Replacing residues in a minibinder for an acyl carrier protein

The target is the oxytetracycline polyketide synthase acyl carrier protein from Actinomycetes.

Target sequence: MTTRELLSLDDLRRILREAAGDDDTVDIDGDILDTPFVELGFDSLAILETVSRVSREFSVALPDEVVERCDTPRAFLEDVNRTLTGV

Starting binder, the first template: SYRGLPFDEKLRIARRAFREAERPGVDEDEIEEAFDEIARAFTLEQLREIHREQFRVGRLIKREDPRKAFLIDLFLRLMEERIRELRRERRR

Predicted complex (target, then binder):
Amino acid sequence: MTTRELLSLDDLRRILREAAGDDDTVDIDGDILDTPFVELGFDSLAILETVSRVSREFSVALPDEVVERCDTPRAFLEDVNRTLTGV
Amino acid sequence: SYRGLPFDEKLRIARRAFREAERPGVDEDEIEEAFDEIARAFTLEQLREIHREQFRVGRLIKREDPRKAFLIDLFLRLMEERIRELRRERRR
Repeated sequence: MTTRELLSLDDLRRILREAAGDDDTVDIDGDILDTPFVELGFDSLAILETVSRVSREFSVALPDEVVERCDTPRAFLEDVNRTLTGV
Repeated sequence: SYRGLPFDEKLRIARRAFREAERPGVDEDEIEEAFDEIARAFTLEQLREIHREQFRVGRLIKREDPRKAFLIDLFLRLMEERIRELRRERRR
């Protein structure tokens, strides 16, 4: 049985900050849970990079449609963690 | 060649190339060469995933950001050509 750590908001902030680089117009440290990724300044390639990085770090296969259905960090965290826990 | 890098790292490189292409004064031939090199770094499956997302976004922003839409269209065309090449290679 493989024990997997869950994706926390802090984990997601770290990954999003790395994807944003030094772009200081993006506020990752605030209340981001319900702000759509595009409003946070993340385009589709940045979201795809984030999904791919999470998949690699947490050893989880994420469906292609995650990018389409998870508009916000909250939706993304819930979807990924549902996959990690098998429920 | 960065072909052996993880998908997220290759995507980071592609995103950097897009940002560079959006800067004023960059020659279109240089952009096309860079985008072609990037498209060649991805697997067939990775290209299909990127193409799907870029196609969707390109349709959404065409009126609001014509420069970005142009760059997305260019990348879509180069990816489509590479996808066709890879499909031909699989049949052999």

All structures and binding effects here are computer predictions, not measurements.

1. Q: Does Lys68Ile improve complementarity with the target? A: No, predicted binding worsens greatly, and the template stays. Lys68, in the binder's fourth helix, forms a salt bridge with target Asp43. Uncharged isoleucine cannot do so, which may explain why the variant finds no reliable placement.

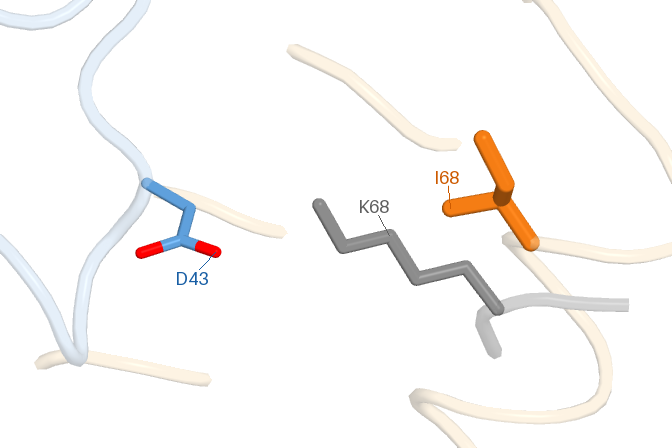
Lys68Ile beside target Asp43, with the old side chain gray, the new one orange and target residues blue. These views use one predicted model apiece and draw its polar contacts as dashes; only those that persist from model to model count as bonds in the text.

2. Q: How does Pro6Tyr+Arg15Glu+Glu53Phe fare against the template? A: Far worse in prediction, with no dependable docking, so it is dropped. In the template, loop residue Pro6 rests on target Arg56, and Glu53 in helix 3 on target Val67. Arg15 in helix 1 pairs with target Glu49, which glutamate would probably repel, but the three replacements cannot be judged separately.

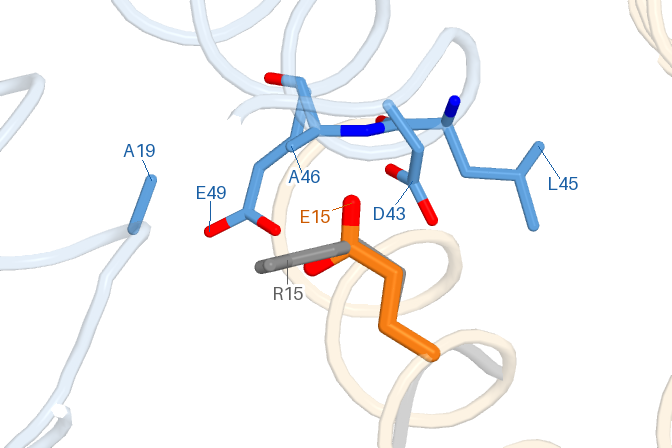
Arg15Glu, overlaid on the template's pose, near target Ala19, Leu45, Ala46 and Glu49.

3. Q: Is Phe7Ala+Asp8Glu+Arg56Met a gain, a loss or a wash? A: A large predicted loss, with no trustworthy pose, and the template stays. Alanine removes a helix 1 ring that lies against target Leu48 and Ser52. Glutamate lengthens the acid that pairs with target Arg56. The binder's own Arg56, in helix 3, only grazes target Ser44. Any of these replacements could contribute.

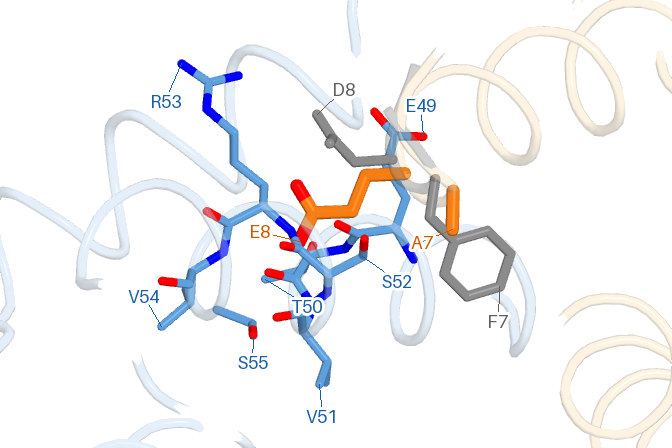
Asp8Glu and Phe7Ala, overlaid on the template's pose, beside target Glu49 through Ser55.

4. Q: Does Arg15Gln make this a better binder? A: No, a far worse one by prediction, and it is discarded. Arg15 hydrogen-bonds to the backbone of target Ala19, lies against Leu45 and Ala46, and bridges to Glu49. Glutamine can donate hydrogen bonds but is shorter and neutral. The variant has no settled pose, suggesting that polarity alone is insufficient.

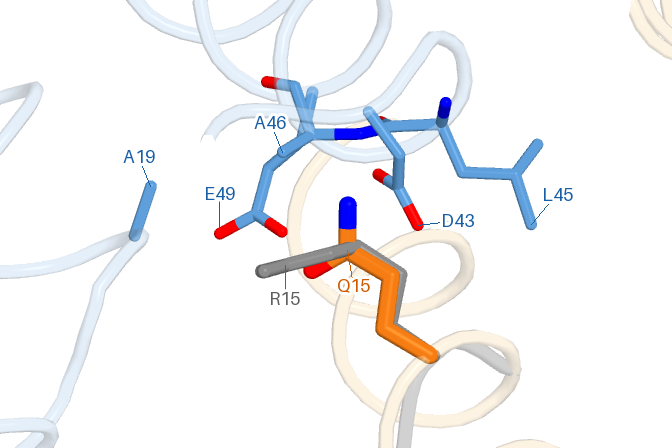
Arg15Gln, overlaid on the template's pose, near target Ala19, Leu45, Ala46 and Glu49.

5. Q: Would Leu11Ala be preferred over the template? A: No, the template is expected to bind far better. Leu11, in helix 1, sits against target Leu48 and Glu49. The variant cannot be placed with confidence, plausibly because alanine's methyl group leaves that surface uncovered.

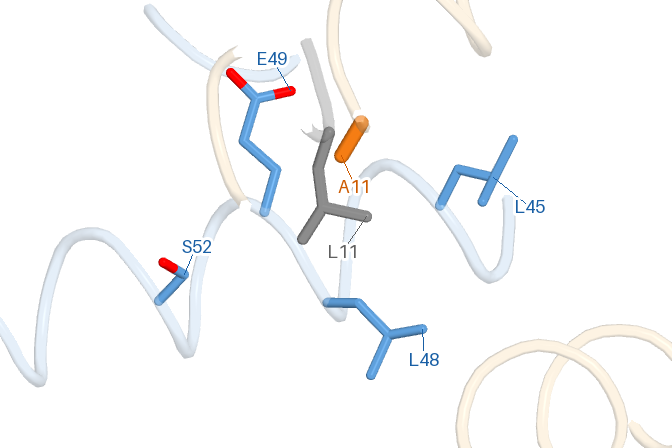
Leu11Ala facing target Leu45, Leu48, Glu49 and Ser52.

6. Q: Any binding benefit from Arg15Met? A: None. It is a major predicted liability, with no reliable docking, and is set aside. Methionine keeps a long chain that could lie against target Leu45 and Ala46, but cannot pair with Glu49 or donate a hydrogen bond to Ala19. Together with round 4, this suggests that arginine's charged tip matters.

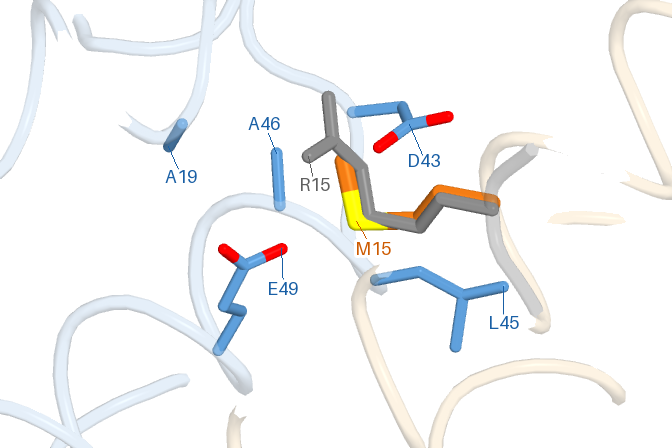
Arg15Met, overlaid on the template's pose, near target Ala19, Leu45, Ala46 and Glu49.

7. Q: Does Asp8Asn improve the fit to the target? A: No, modelled binding worsens sharply, and the template stays. Asp8 touches target Glu49, Ser52 and Arg53, makes a backbone hydrogen bond to Ser52, and bridges to Arg56. Asparagine has nearly the same shape, so the missing charge is the likeliest reason that no credible pose emerges.

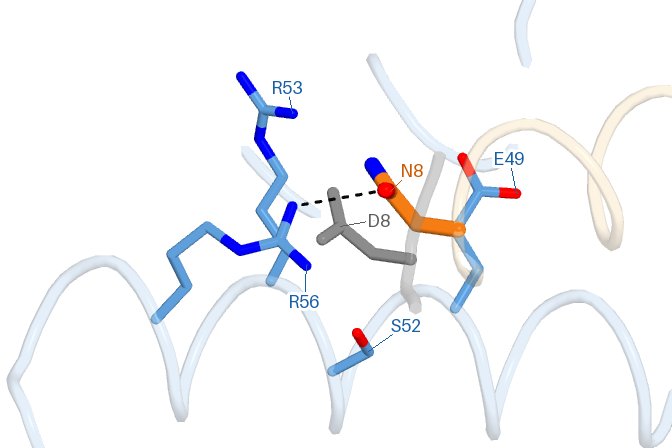
Asp8Asn among target Glu49, Ser52, Arg53 and Arg56.

8. Q: How does Arg19Lys compare with the template? A: It fares better in prediction and becomes the template. Arg19, in helix 1, has no consistent target contact, whereas lysine brushes the acidic target residues Asp22 and Asp23. Binder Arg15 gains a hydrogen bond to the backbone of target Glu18, and binder Ile50 meets target Leu48, while Phe7, Asp8 and Arg15 each lose some packing. The benefit may come from this resettling more than from lysine's light touch.

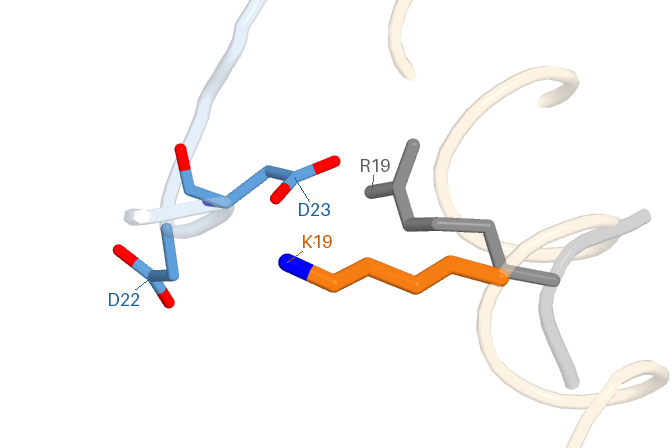
Arg19Lys near target Asp22 and Asp23.

9. Q: Is Arg92Gln a gain, a loss or a wash? A: A predicted wash, so the template stays. Neither side chain at the binder's tail end holds on to the target. A salt bridge appears between binder Lys19 and target Asp23, without evident benefit.

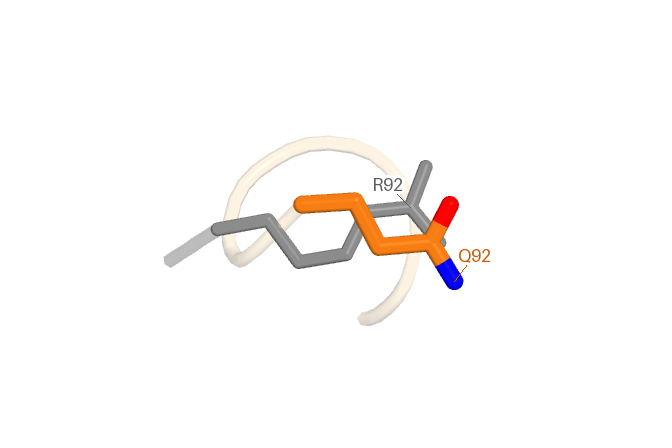
Arg92Gln, with no target residue near enough to draw.

10. Q: Does Glu9His make the binder better? A: No, it is predicted to be far worse and is dropped. Glu9, in helix 1, forms a salt bridge with target Arg56, which histidine merely grazes. Helix 3 also loses contacts with target Asp43, Ser44 and Val67. Target Arg56 seems to favor an acid here as well as at binder position 8.

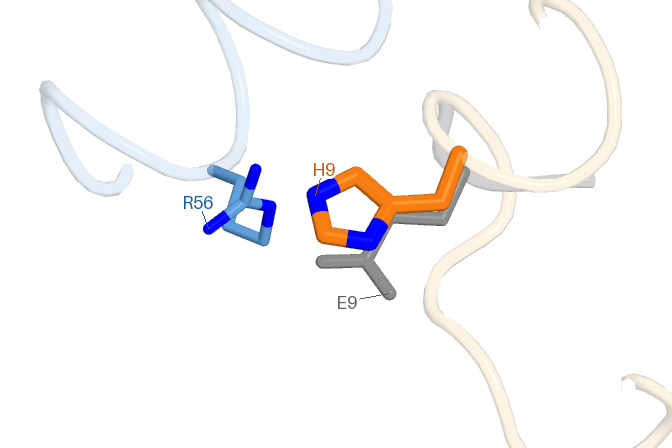
Glu9His beside target Arg56.

11. Q: Would Arg15Pro+Lys19Leu+Ile61Leu be preferred for engaging the target? A: No, the template is predicted to bind far better, and the variant's placement is uncertain. Proline removes Arg15's polar contacts and tends to disrupt helices. Leucine at 19 removes a positive charge near target Asp22 and Asp23, and at 61 reshapes a helix 3 contact with target Asp43. Earlier rounds make position 15 a suspect, though it is not isolated here.

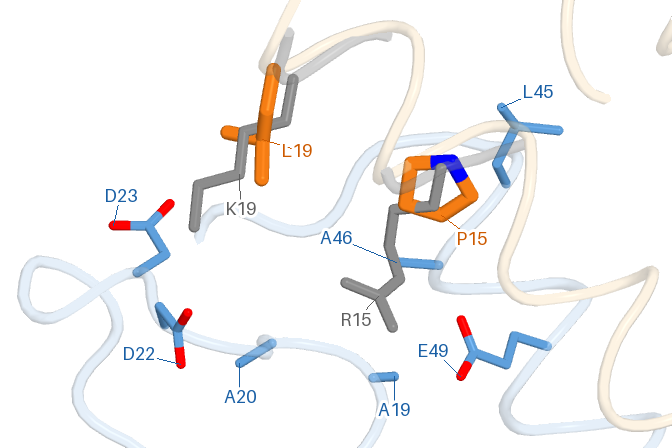
Arg15Pro and Lys19Leu, overlaid on the template's pose, near target Ala19, Asp22, Asp23 and Glu49.

12. Q: Any binding benefit from Phe18Met? A: No predicted benefit or harm, and the template keeps phenylalanine. Both side chains reach from helix 1 to target Leu45, and in the variant binder Phe75 joins them. A sizeable nonpolar group appears sufficient, with or without a ring.

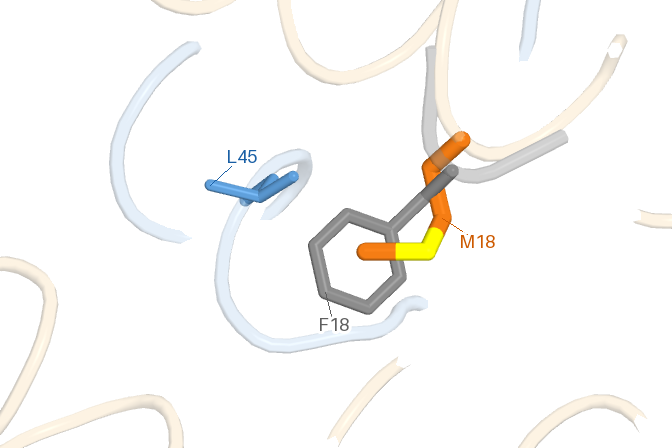
Phe18Met against target Leu45.

13. Q: Does Glu49Leu improve complementarity at the interface? A: Yes, predicted binding improves, and this becomes the template. The binder's Glu49, in helix 3, touches target Leu48 but brings a negative charge close to target Asp64. Leucine packs against both, probably offering Leu48 a better partner while relieving repulsion. The improvement comes even though binder Arg52 loses its salt bridge to target Asp64.

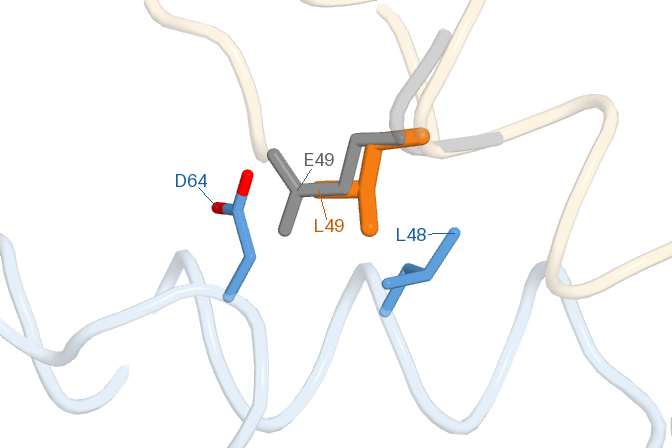
Glu49Leu beside target Leu48 and Asp64.

14. Q: How does Gln54Met fare against the template? A: Worse, by prediction, so glutamine stays. Gln54, in helix 3, hydrogen-bonds to target Ser44, whereas methionine only rests against Ser44 and Leu45. Binder Glu53 gains a backbone hydrogen bond to Ser44 and Val57 loses contact with it. The new contacts apparently do not replace glutamine's polar partnership.

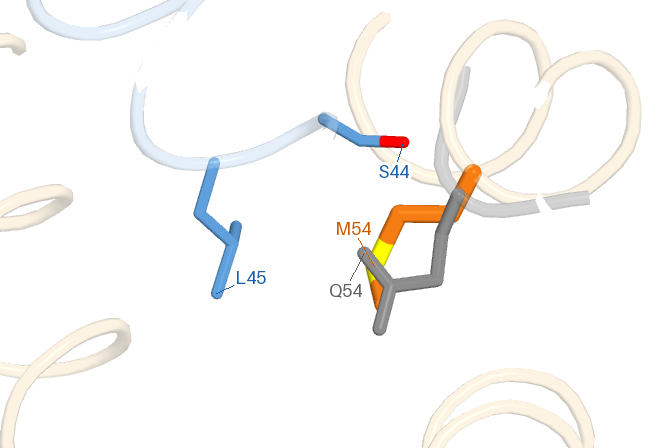
Gln54Met next to target Ser44 and Leu45.

15. Q: Is Asp8Ile a gain, a loss or a wash? A: A large computed loss, and it is not kept. Isoleucine touches target Ser52, Arg53 and Arg56, but the salt bridge and backbone hydrogen bond disappear. Binder Pro6, Phe7 and Glu9 also lose their contacts in this patch. As in round 7, a neutral residue seems unable to anchor the start of helix 1.

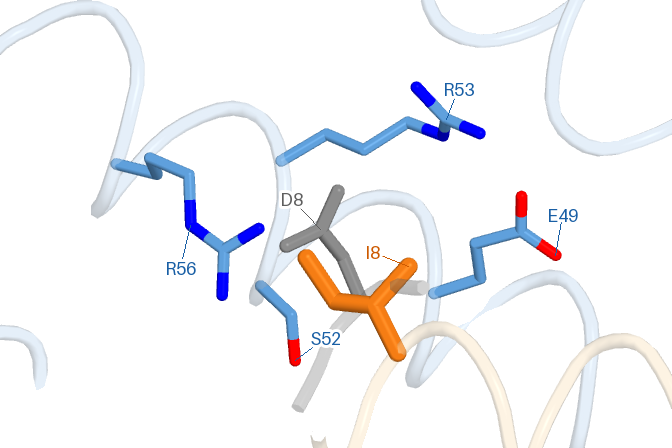
Asp8Ile among target Glu49, Ser52, Arg53 and Arg56.

16. Q: Does Glu53Val+Leu60Glu+Glu64Arg make a better binder? A: Yes, in prediction it does, and all three helix 3 replacements enter the template. Glu53 touches target Leu48 and Val67 but sits near the like charge of Glu68; neutral valine fits against Ser44, Leu48 and Glu68. Binder position 60 keeps its contact with target Val38. Binder Glu64 has no steady partner, whereas arginine reaches target Val38 and bridges to Glu39. Binder Arg52 also regains target Asp64. Better charge matching is a plausible explanation, but no single replacement can take the credit.

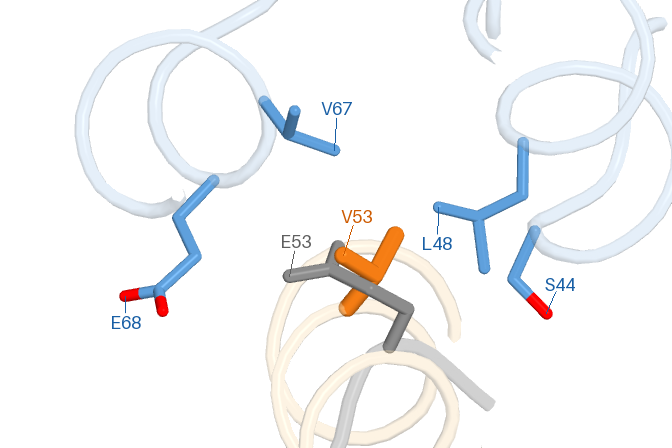
Glu53Val among target Ser44, Leu48, Val67 and Glu68.

17. Q: Would Gly4Asp+Glu33Arg+Val57Leu be preferred over the template? A: No, the template is expected to bind far better and is kept. Binder positions 4, in a loop, and 33, in helix 2, make no lasting target contact before or after. Val57, in helix 3, nestles against target Asp43, Ser44 and Ile47, while leucine retains only Ser44. The larger side chain may fit poorly, though the other replacements could affect the fold.

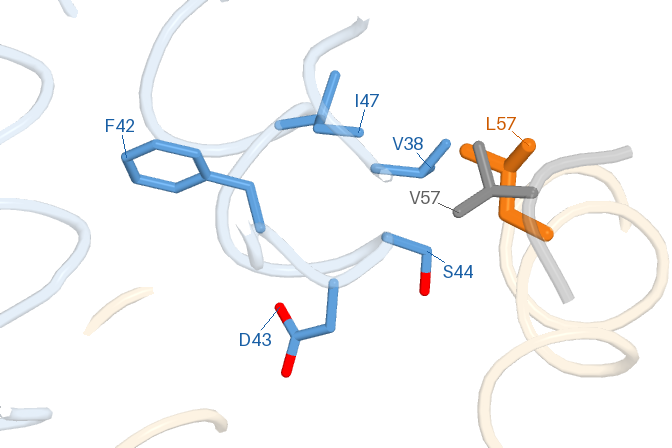
Val57Leu near target Val38, Phe42, Asp43, Ser44 and Ile47.

The best design overall comes from round 16. It carries Arg19Lys+Glu49Leu+Glu53Val+Leu60Glu+Glu64Arg and is predicted to bind far better than the start, with a confidently modelled interface.

Final sequence: SYRGLPFDEKLRIARRAFKEAERPGVDEDEIEEAFDEIARAFTLEQLRLIHRVQFRVGREIKRRDPRKAFLIDLFLRLMEERIRELRRERRR

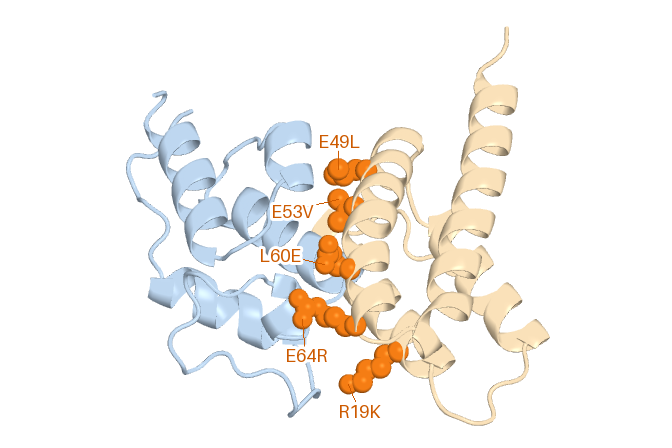
The final complex, with the target pale blue, the binder pale orange and side chains that differ from the start as orange spheres.

For this target, the predictions favor charged anchors on binder helix 1: acids at 8 and 9 for target Arg56, and arginine at 15 for target Glu49 and the backbone of Glu18 and Ala19. Around them, they favor leucine at 11 against target Leu48, phenylalanine or methionine at 18 against target Leu45, and lysine over arginine at 19.

On binder helix 3, they favor leucine at 49 by target Leu48 and Val67, and a hydrogen-bonding glutamine at 54 for target Ser44. Valine at 53 and 57, glutamate at 60 and arginine at 64 belong to the favored design, but are tested only in combinations. Binder Lys68 also seems worth keeping, although its salt bridge is absent from the final model.

The predictions argue against neutralizing the anchors, shrinking Leu11, trading polar partnerships for packing alone, and placing acids beside target Asp64 or, less certainly, Glu68.